Q: The target is a TusE/DsrC/DsvC family sulfur relay protein from Desulforegula conservatrix: MATNVDFQGKTFVVDEDGFLEDFNTYTAEWVDYCKKEEGIETLSDEHWQVINVLQDYYKKNGIAPMVRVLSKLTGFKLKHIYELFPSGPGKGACKMAGLPKPTGCV

The starting antibody Fv, numbered sequentially along each chain, is: VH: EVQLVESGGGLVQPGGSLRLSCAASGFKLILYDMNWVRQAPGKGLEWVANIQSLFGDVYYVDSVRGRFTISRDNAKNSLYLQMNSLRAEDTAVYYCAREALGPRVDYDNQFDYWGQGTLVTVSS VL: DIQMTQSPSTLSASVGDRVTITCRASQSINNYLAWYQQKPRKAPKLLIYKASSLESGVPSRFSGSGSGTEFTLTISSLQPDDFATYYCQQTLSIPTTFGGGTKVEIK

Predicted starting complex, target first:
Amino acid sequence: MATNVDFQGKTFVVDEDGFLEDFNTYTAEWVDYCKKEEGIETLSDEHWQVINVLQDYYKKNGIAPMVRVLSKLTGFKLKHIYELFPSGPGKGACKMAGLPKPTGCV
Amino acid sequence: EVQLVESGGGLVQPGGSLRLSCAASGFKLILYDMNWVRQAPGKGLEWVANIQSLFGDVYYVDSVRGRFTISRDNAKNSLYLQMNSLRAEDTAVYYCAREALGPRVDYDNQFDYWGQGTLVTVSS
Amino acid sequence: DIQMTQSPSTLSASVGDRVTITCRASQSINNYLAWYQQKPRKAPKLLIYKASSLESGVPSRFSGSGSGTEFTLTISSLQPDDFATYYCQQTLSIPTTFGGGTKVEIK
């Protein structure tokens, strides 16, 4: 089920839904790949605030936060998270953050 | 507008204590890695301490470990540096610095906003 | 810890000159290098990040290059406002470390 994605000289191992198989393989090039897939030319500070909160929470707890928790930690309403990440908190934000396929973000 | 304003510097004797404050405005301090950087008179820059966003893990340069404590108060949107057992070599201008956001893989990001600095003089 | 060595420590140049400042790391830091400008009694100002990316609002006469252990900051045509001390910083690992600085004096 795992497949490879090649982007800018880097190879990423992803699951069947395109999520990074191992968070420890996350790099800056992974973000560049994901933002291109989302159609986002430049990530704003608000994009990075969401990504960083997701990564910090995952490193601490071993799972992604539920959407309600993500909203509280960032201070962003769910609607605003969808404005930032058109594919939503799971397929958009969690994927771009290099997290494995979440059960709580979706 | 992002602003960082340090305060609490002054003259203190060796072995004394001092608490520096950094008031942040224009951003939520808890969402950023925050740093103290110092510069001895006529010398270069030395990183001192870091507190990470959200869960607040802390890191120190070896020369201050066990003597200095970095902390924050999210309600006041303020960063602090408690300095104990001060030595002459701690004499410096102390800057509060915000770490820029970006991919947080195996490294810290650069410092995009700095305060004006507050002078600490440790002298008999 | 990663040591950063800057050269020269002081340089004198005239308005309009091309100025180059060098920074060397004691081990490879890939492109995790920032450049700062500091004027007397002022805080440092970020100029360049990731070795070659220009910070917003920084004049285009500033550029950075290099990777691995050798890095340069270039001012293509020195202006009076560029009289300052310049520092490199490795951003790869804690403790993050700075070079010793390069003072640029207008001739």

A: All structures and binding effects here are computed estimates, untested by experiment.

Q: What happens with histidine in place of heavy Phe55 and tryptophan in place of heavy Pro103?

A: Phe55 rests against target Asp56, Tyr57 and Lys60, and Pro103 against target Ala28 and Trp48. Predicted affinity falls sharply. No reliable pose emerges, so neither substitution can be singled out.

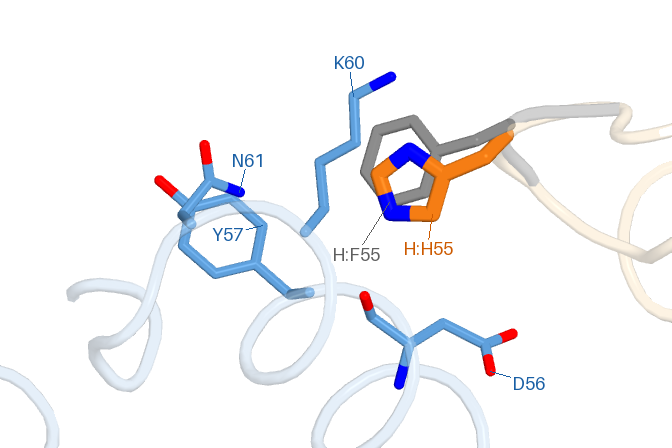
Histidine (orange) in place of heavy Phe55 (gray), overlaid on the parent's pose beside target Asp56, Tyr57 and Lys60 (blue). The close-ups each come from a single predicted structure, whose polar contacts are dashed; some don't hold up in repeat predictions, and the text doesn't count them.

Q: What about arginine in place of heavy Leu31 and serine in place of heavy Val105?

A: Leu31 touches target Gln49, while Val105 meets target Tyr26 and Thr27. This candidate is much less likely to bind, by the model. Its placement is uncertain, but polar replacements may sacrifice useful packing.

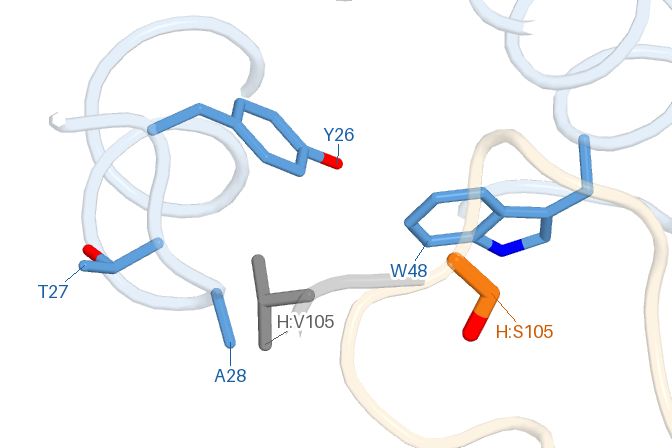
Serine in place of heavy Val105, overlaid on the parent's pose near target Tyr26 and Thr27.

Q: And asparagine in place of heavy Tyr32, with arginine in place of heavy Leu101?

A: Tyr32 hydrogen-bonds to target Gln49, and Leu101 lies against target Asp45 and Trp48. The predicted loss is large. There is no dependable pose, though asparagine may be too short to reach Gln49.

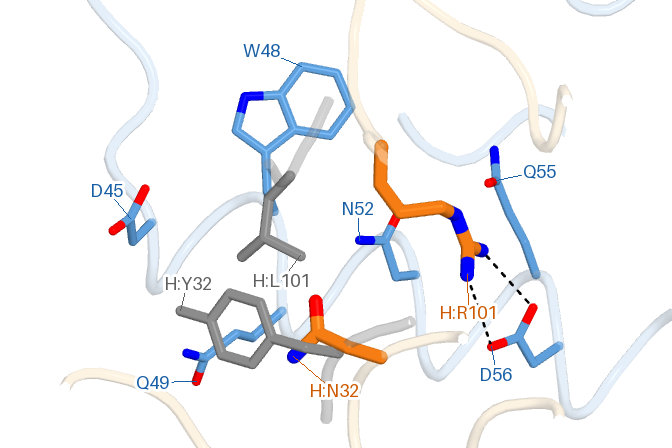
Arginine in place of heavy Leu101 and asparagine in place of heavy Tyr32, with target Asp45, Trp48 and Gln49.

Q: How about isoleucine in place of heavy Pro103 and leucine in place of heavy Arg104?

A: Pro103 contacts target Ala28 and Trp48; Arg104 touches target Asn52 and forms a salt bridge with Asp56. This is a poorer predicted binder. It cannot be placed confidently, but losing loop rigidity or charge could matter.

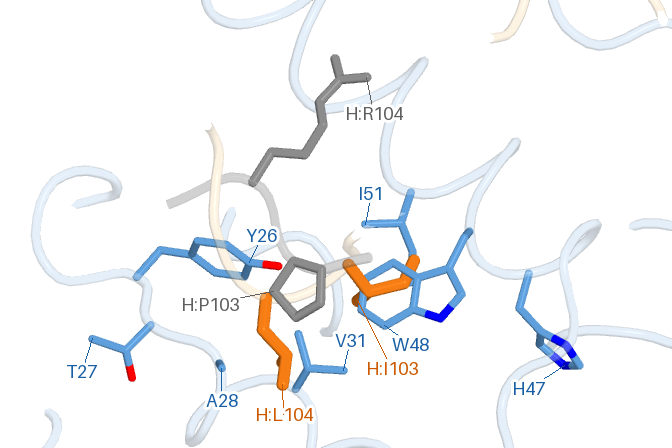
Isoleucine in place of heavy Pro103 and leucine in place of heavy Arg104, overlaid on the parent's pose near target Tyr26, Ala28 and Trp48.

Q: What of methionine in place of heavy Leu31 and tyrosine in place of heavy Phe55?

A: Leu31 meets target Gln49, and Phe55 covers target Asp56, Tyr57 and Lys60. The modelled interaction gets much weaker. Without a trustworthy pose, the cost of such conservative changes is unexplained.

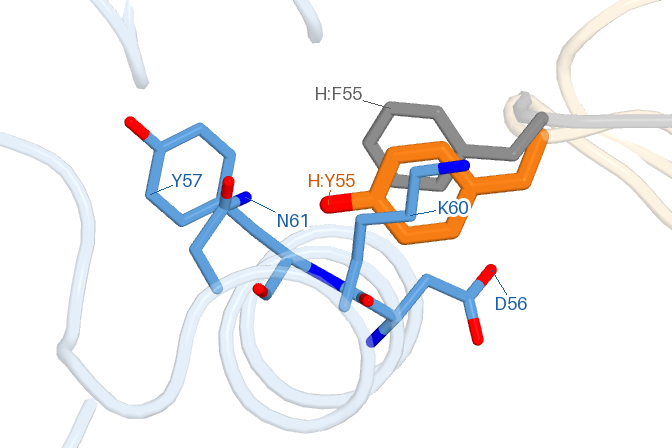
Tyrosine in place of heavy Phe55, overlaid on the parent's pose beside target Asp56, Tyr57 and Lys60.

Q: And arginine in place of heavy Lys28, with histidine in place of heavy Asn109?

A: Lys28 grazes target Thr74 and Gly75, while Asn109 has no lasting contact. Predicted affinity rises, and this candidate replaces the starting design as parent. Arg28 hydrogen-bonds to the backbone of target Leu73 and Thr74, and heavy Arg104 gains packing and a backbone hydrogen bond with target Gln55. His109 stays off the interface. Arginine's multiple donors plausibly suit backbone carbonyls, although its effect is not isolated.

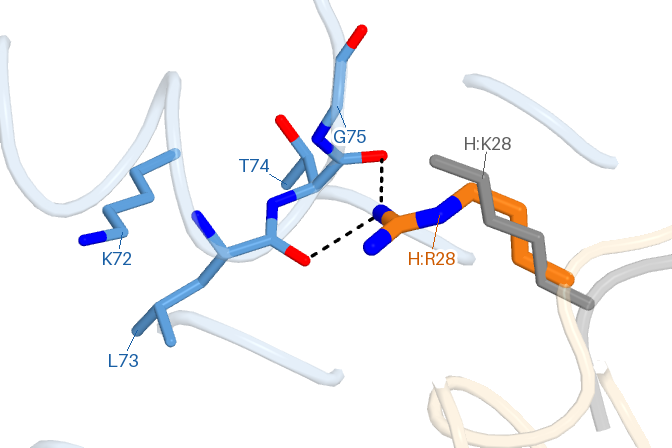
Arginine in place of heavy Lys28, beside target Leu73, Thr74 and Gly75.

Q: What follows from phenylalanine in place of heavy Tyr32 and leucine in place of heavy Arg104?

A: Tyr32 bonds to target Gln49, and Arg104 engages target Asn52, Gln55 and Asp56. The result is a predicted loss. The pose changes, bringing Phe32 against target Ile63 and Leu104 against target Lys91, which suggests that the lost polar groups help position the antibody.

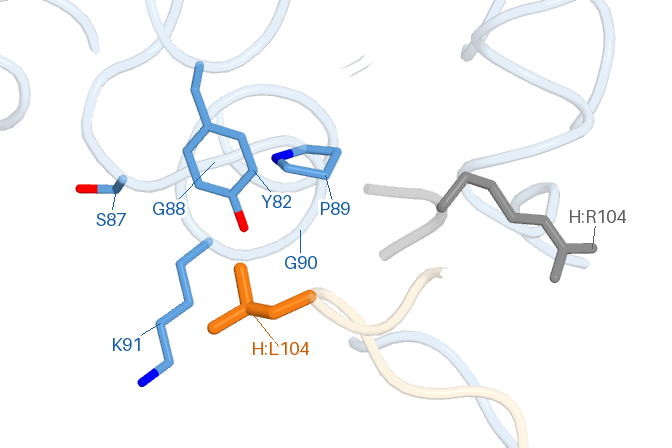
Leucine in place of heavy Arg104 near target Gly90 and Lys91, with the parent overlaid on the candidate's pose.

Q: What about threonine in place of heavy Glu99 and lysine in place of heavy Tyr107?

A: Neither original residue touches the target consistently. The candidate is a better predicted binder and becomes the parent. The replacements make no steady contact either, so contacts do not explain the gain; loop shape or added net positive charge might.

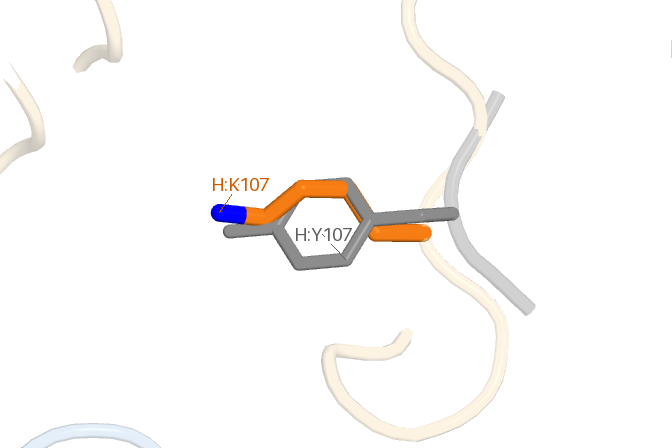
Lysine in place of heavy Tyr107, with no target residue close enough to show.

Q: And proline in place of heavy Asp33?

A: Asp33 has no persistent target contact. The modelled interaction gets stronger, and this substitution is carried forward. Pro33 also lacks contact, but heavy Tyr32 now presses against target Gln49, heavy Ser53 hydrogen-bonds to target Asn52, and the heavy Pro103 backbone bonds to target Tyr26 in exchange for packing there. Heavy Gly102 and Arg104 release target Asn52. Stiffening the loop or removing a negative charge may seat the antibody better.

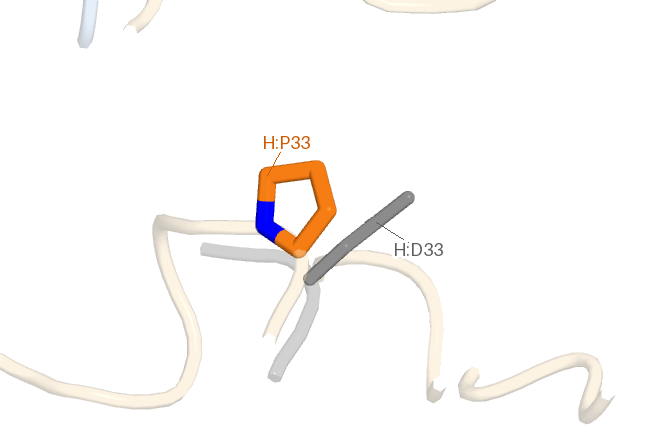
Proline in place of heavy Asp33, with no target residue near enough to draw.

Q: How about leucine in place of heavy Arg28 and tyrosine in place of heavy Leu101?

A: Arg28 bonds to the target backbone at Leu73 and Thr74, and Leu101 now sits against target Trp48 and Gln49. Predicted affinity falls steeply. No pose is convincing, but leucine's side chain cannot donate hydrogen bonds, and tyrosine may be too bulky.

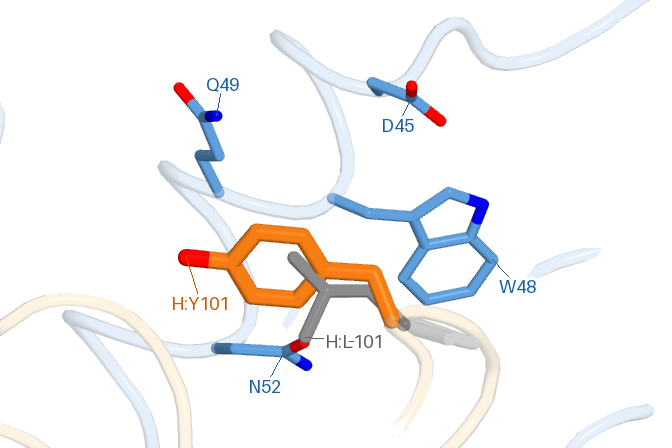
Tyrosine in place of heavy Leu101, with target Trp48 and Gln49.

Q: What happens with alanine in place of heavy Ser53 and proline in place of heavy Lys107?

A: Ser53 hydrogen-bonds to target Asn52 and Asp56, while Lys107 has no regular partner. By the model, binding is less likely. Ala53 only brushes Asp56, Pro107 makes no steady contact, and heavy Pro103 loses its bond to target Tyr26. The missing hydroxyl is a likely cause, though proline may also reshape its loop.

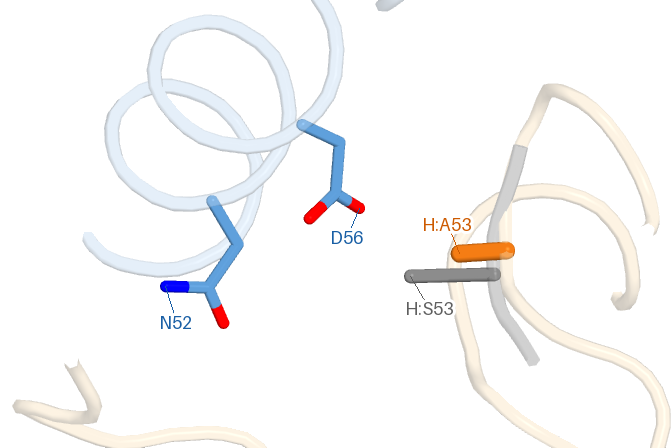
Alanine in place of heavy Ser53, beside target Asn52 and Asp56.

Q: And tyrosine in place of heavy Phe55, with lysine in place of heavy Arg98?

A: Phe55 lies on target Asp56, Tyr57 and Lys60; Arg98 just reaches target Asp45. The modelled interaction gets weaker. Tyr55 keeps the ring's contacts and adds a hydrogen bond to target Asn61, but Lys98 has no steady contact and heavy Leu54 leaves target Val53. Those losses may outweigh the new bond.

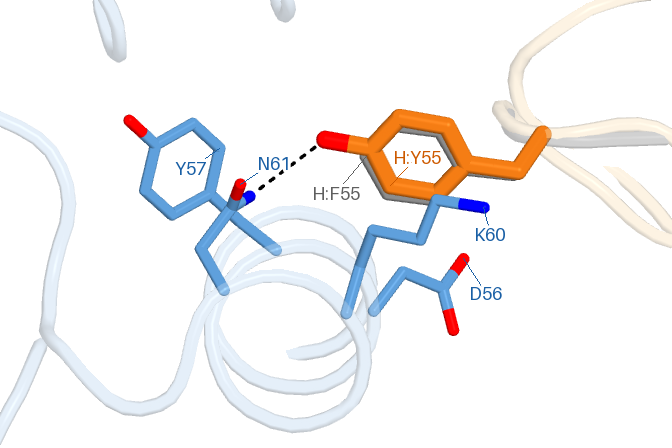
Tyrosine in place of heavy Phe55, with target Asp56, Tyr57, Lys60 and Asn61.

Q: What of asparagine in place of heavy Arg28 and aspartate in place of heavy Phe55?

A: Arg28 holds the backbone of target Leu73 and Thr74, and Phe55 spans target Asp56, Tyr57 and Lys60. This is a far poorer predicted binder. Asn28 loses contact, while Asp55 forms a salt bridge with Lys60. That charge pair probably cannot repay the lost ring packing and hydrogen bonds.

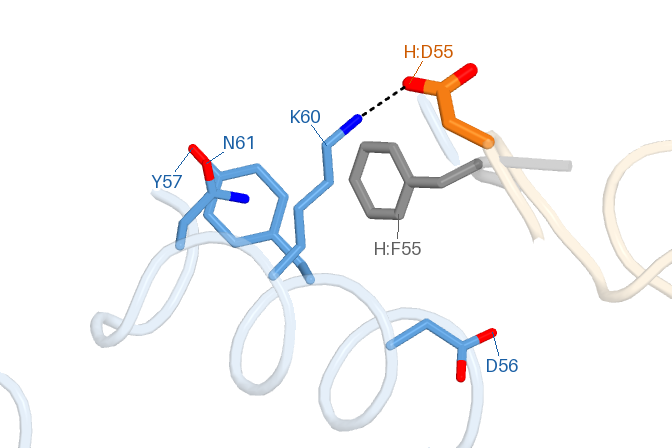
Aspartate in place of heavy Phe55, beside target Asp56, Tyr57 and Lys60.

Q: What about serine in place of heavy Tyr32 and phenylalanine in place of heavy Leu101?

A: Tyr32 bonds to and leans on target Gln49, and Leu101 touches target Trp48 and Gln49. A large predicted loss follows. Ser32 has no steady contact and Phe101 retains only Gln49. Heavy Arg104 regains a salt bridge with target Asp56, but heavy Ser53 loses its bond to target Asn52. Serine is probably too short, and phenylalanine may fit poorly beside Trp48.

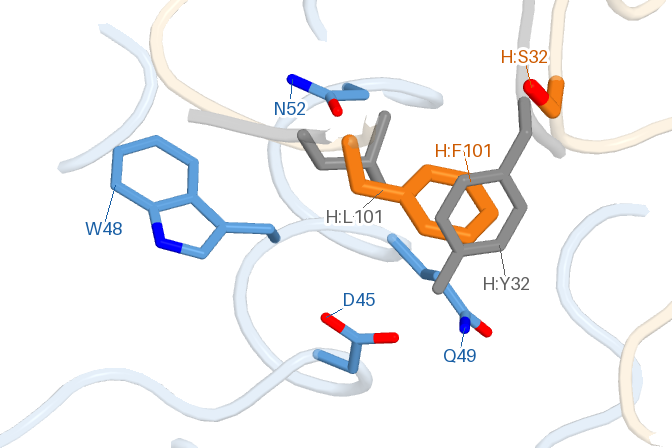
Phenylalanine in place of heavy Leu101 and serine in place of heavy Tyr32, with target Trp48 and Gln49.

Q: And lysine in place of heavy Ser53, with glutamine in place of heavy Phe55?

A: Ser53 bonds to target Asn52 and Asp56, and Phe55 covers target Asp56, Tyr57 and Lys60. Predicted affinity falls far below the parent's. Lys53 rests on Asn52 and forms a salt bridge with Asp56, but Gln55 merely skims Lys60, and heavy Leu54 leaves target Leu73. New charge pairs, including heavy Arg98 with target Asp45, seem a poor exchange for nonpolar packing.

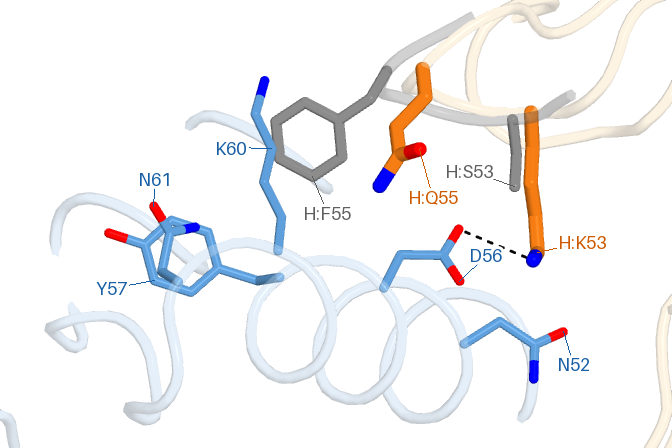
Glutamine in place of heavy Phe55 and lysine in place of heavy Ser53, with target Asn52, Asp56 and Lys60.

Q: Which design comes out best?

A: The one carrying heavy Arg28, Pro33, Thr99, Lys107 and His109, with the light chain unchanged. It is a far better predicted binder than the start, with a confidently modelled interface: VH: EVQLVESGGGLVQPGGSLRLSCAASGFRLILYPMNWVRQAPGKGLEWVANIQSLFGDVYYVDSVRGRFTISRDNAKNSLYLQMNSLRAEDTAVYYCARTALGPRVDKDHQFDYWGQGTLVTVSS VL: DIQMTQSPSTLSASVGDRVTITCRASQSINNYLAWYQQKPRKAPKLLIYKASSLESGVPSRFSGSGSGTEFTLTISSLQPDDFATYYCQQTLSIPTTFGGGTKVEIK

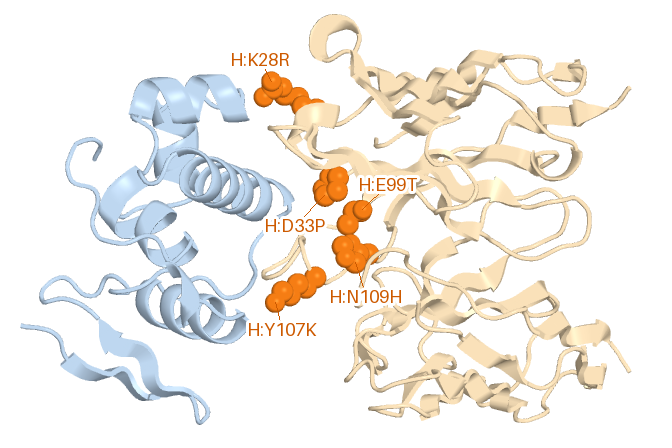
The final complex, with the target pale blue, the antibody pale orange and side chains that differ from the start as orange spheres.

Q: What does this target want from a binder?

A: The predictions favor heavy-chain packing along the target helix from Trp48 to Lys60: Pro103 and Leu101 on Trp48, Leu31 on Gln49, Leu54 on Val53, and the Phe55 ring across Asp56, Tyr57 and Lys60. They also favor hydrogen bonds from heavy Tyr32 to target Gln49, from the small heavy Ser53 to target Asn52 and Asp56, and from heavy Arg28 to the target backbone at Leu73 and Thr74. Heavy Arg104, which ends up against target Tyr26, appears worth keeping, and heavy Pro33 seems to help indirectly.

The predictions discourage bulky or charged replacements for heavy Leu101, polar ones for heavy Phe55, removing the hydroxyls of heavy Tyr32 or Ser53, and trading packing for salt bridges. Only Pro33 is assessed alone, so the other preferences are inferred from paired substitutions and modelled contacts.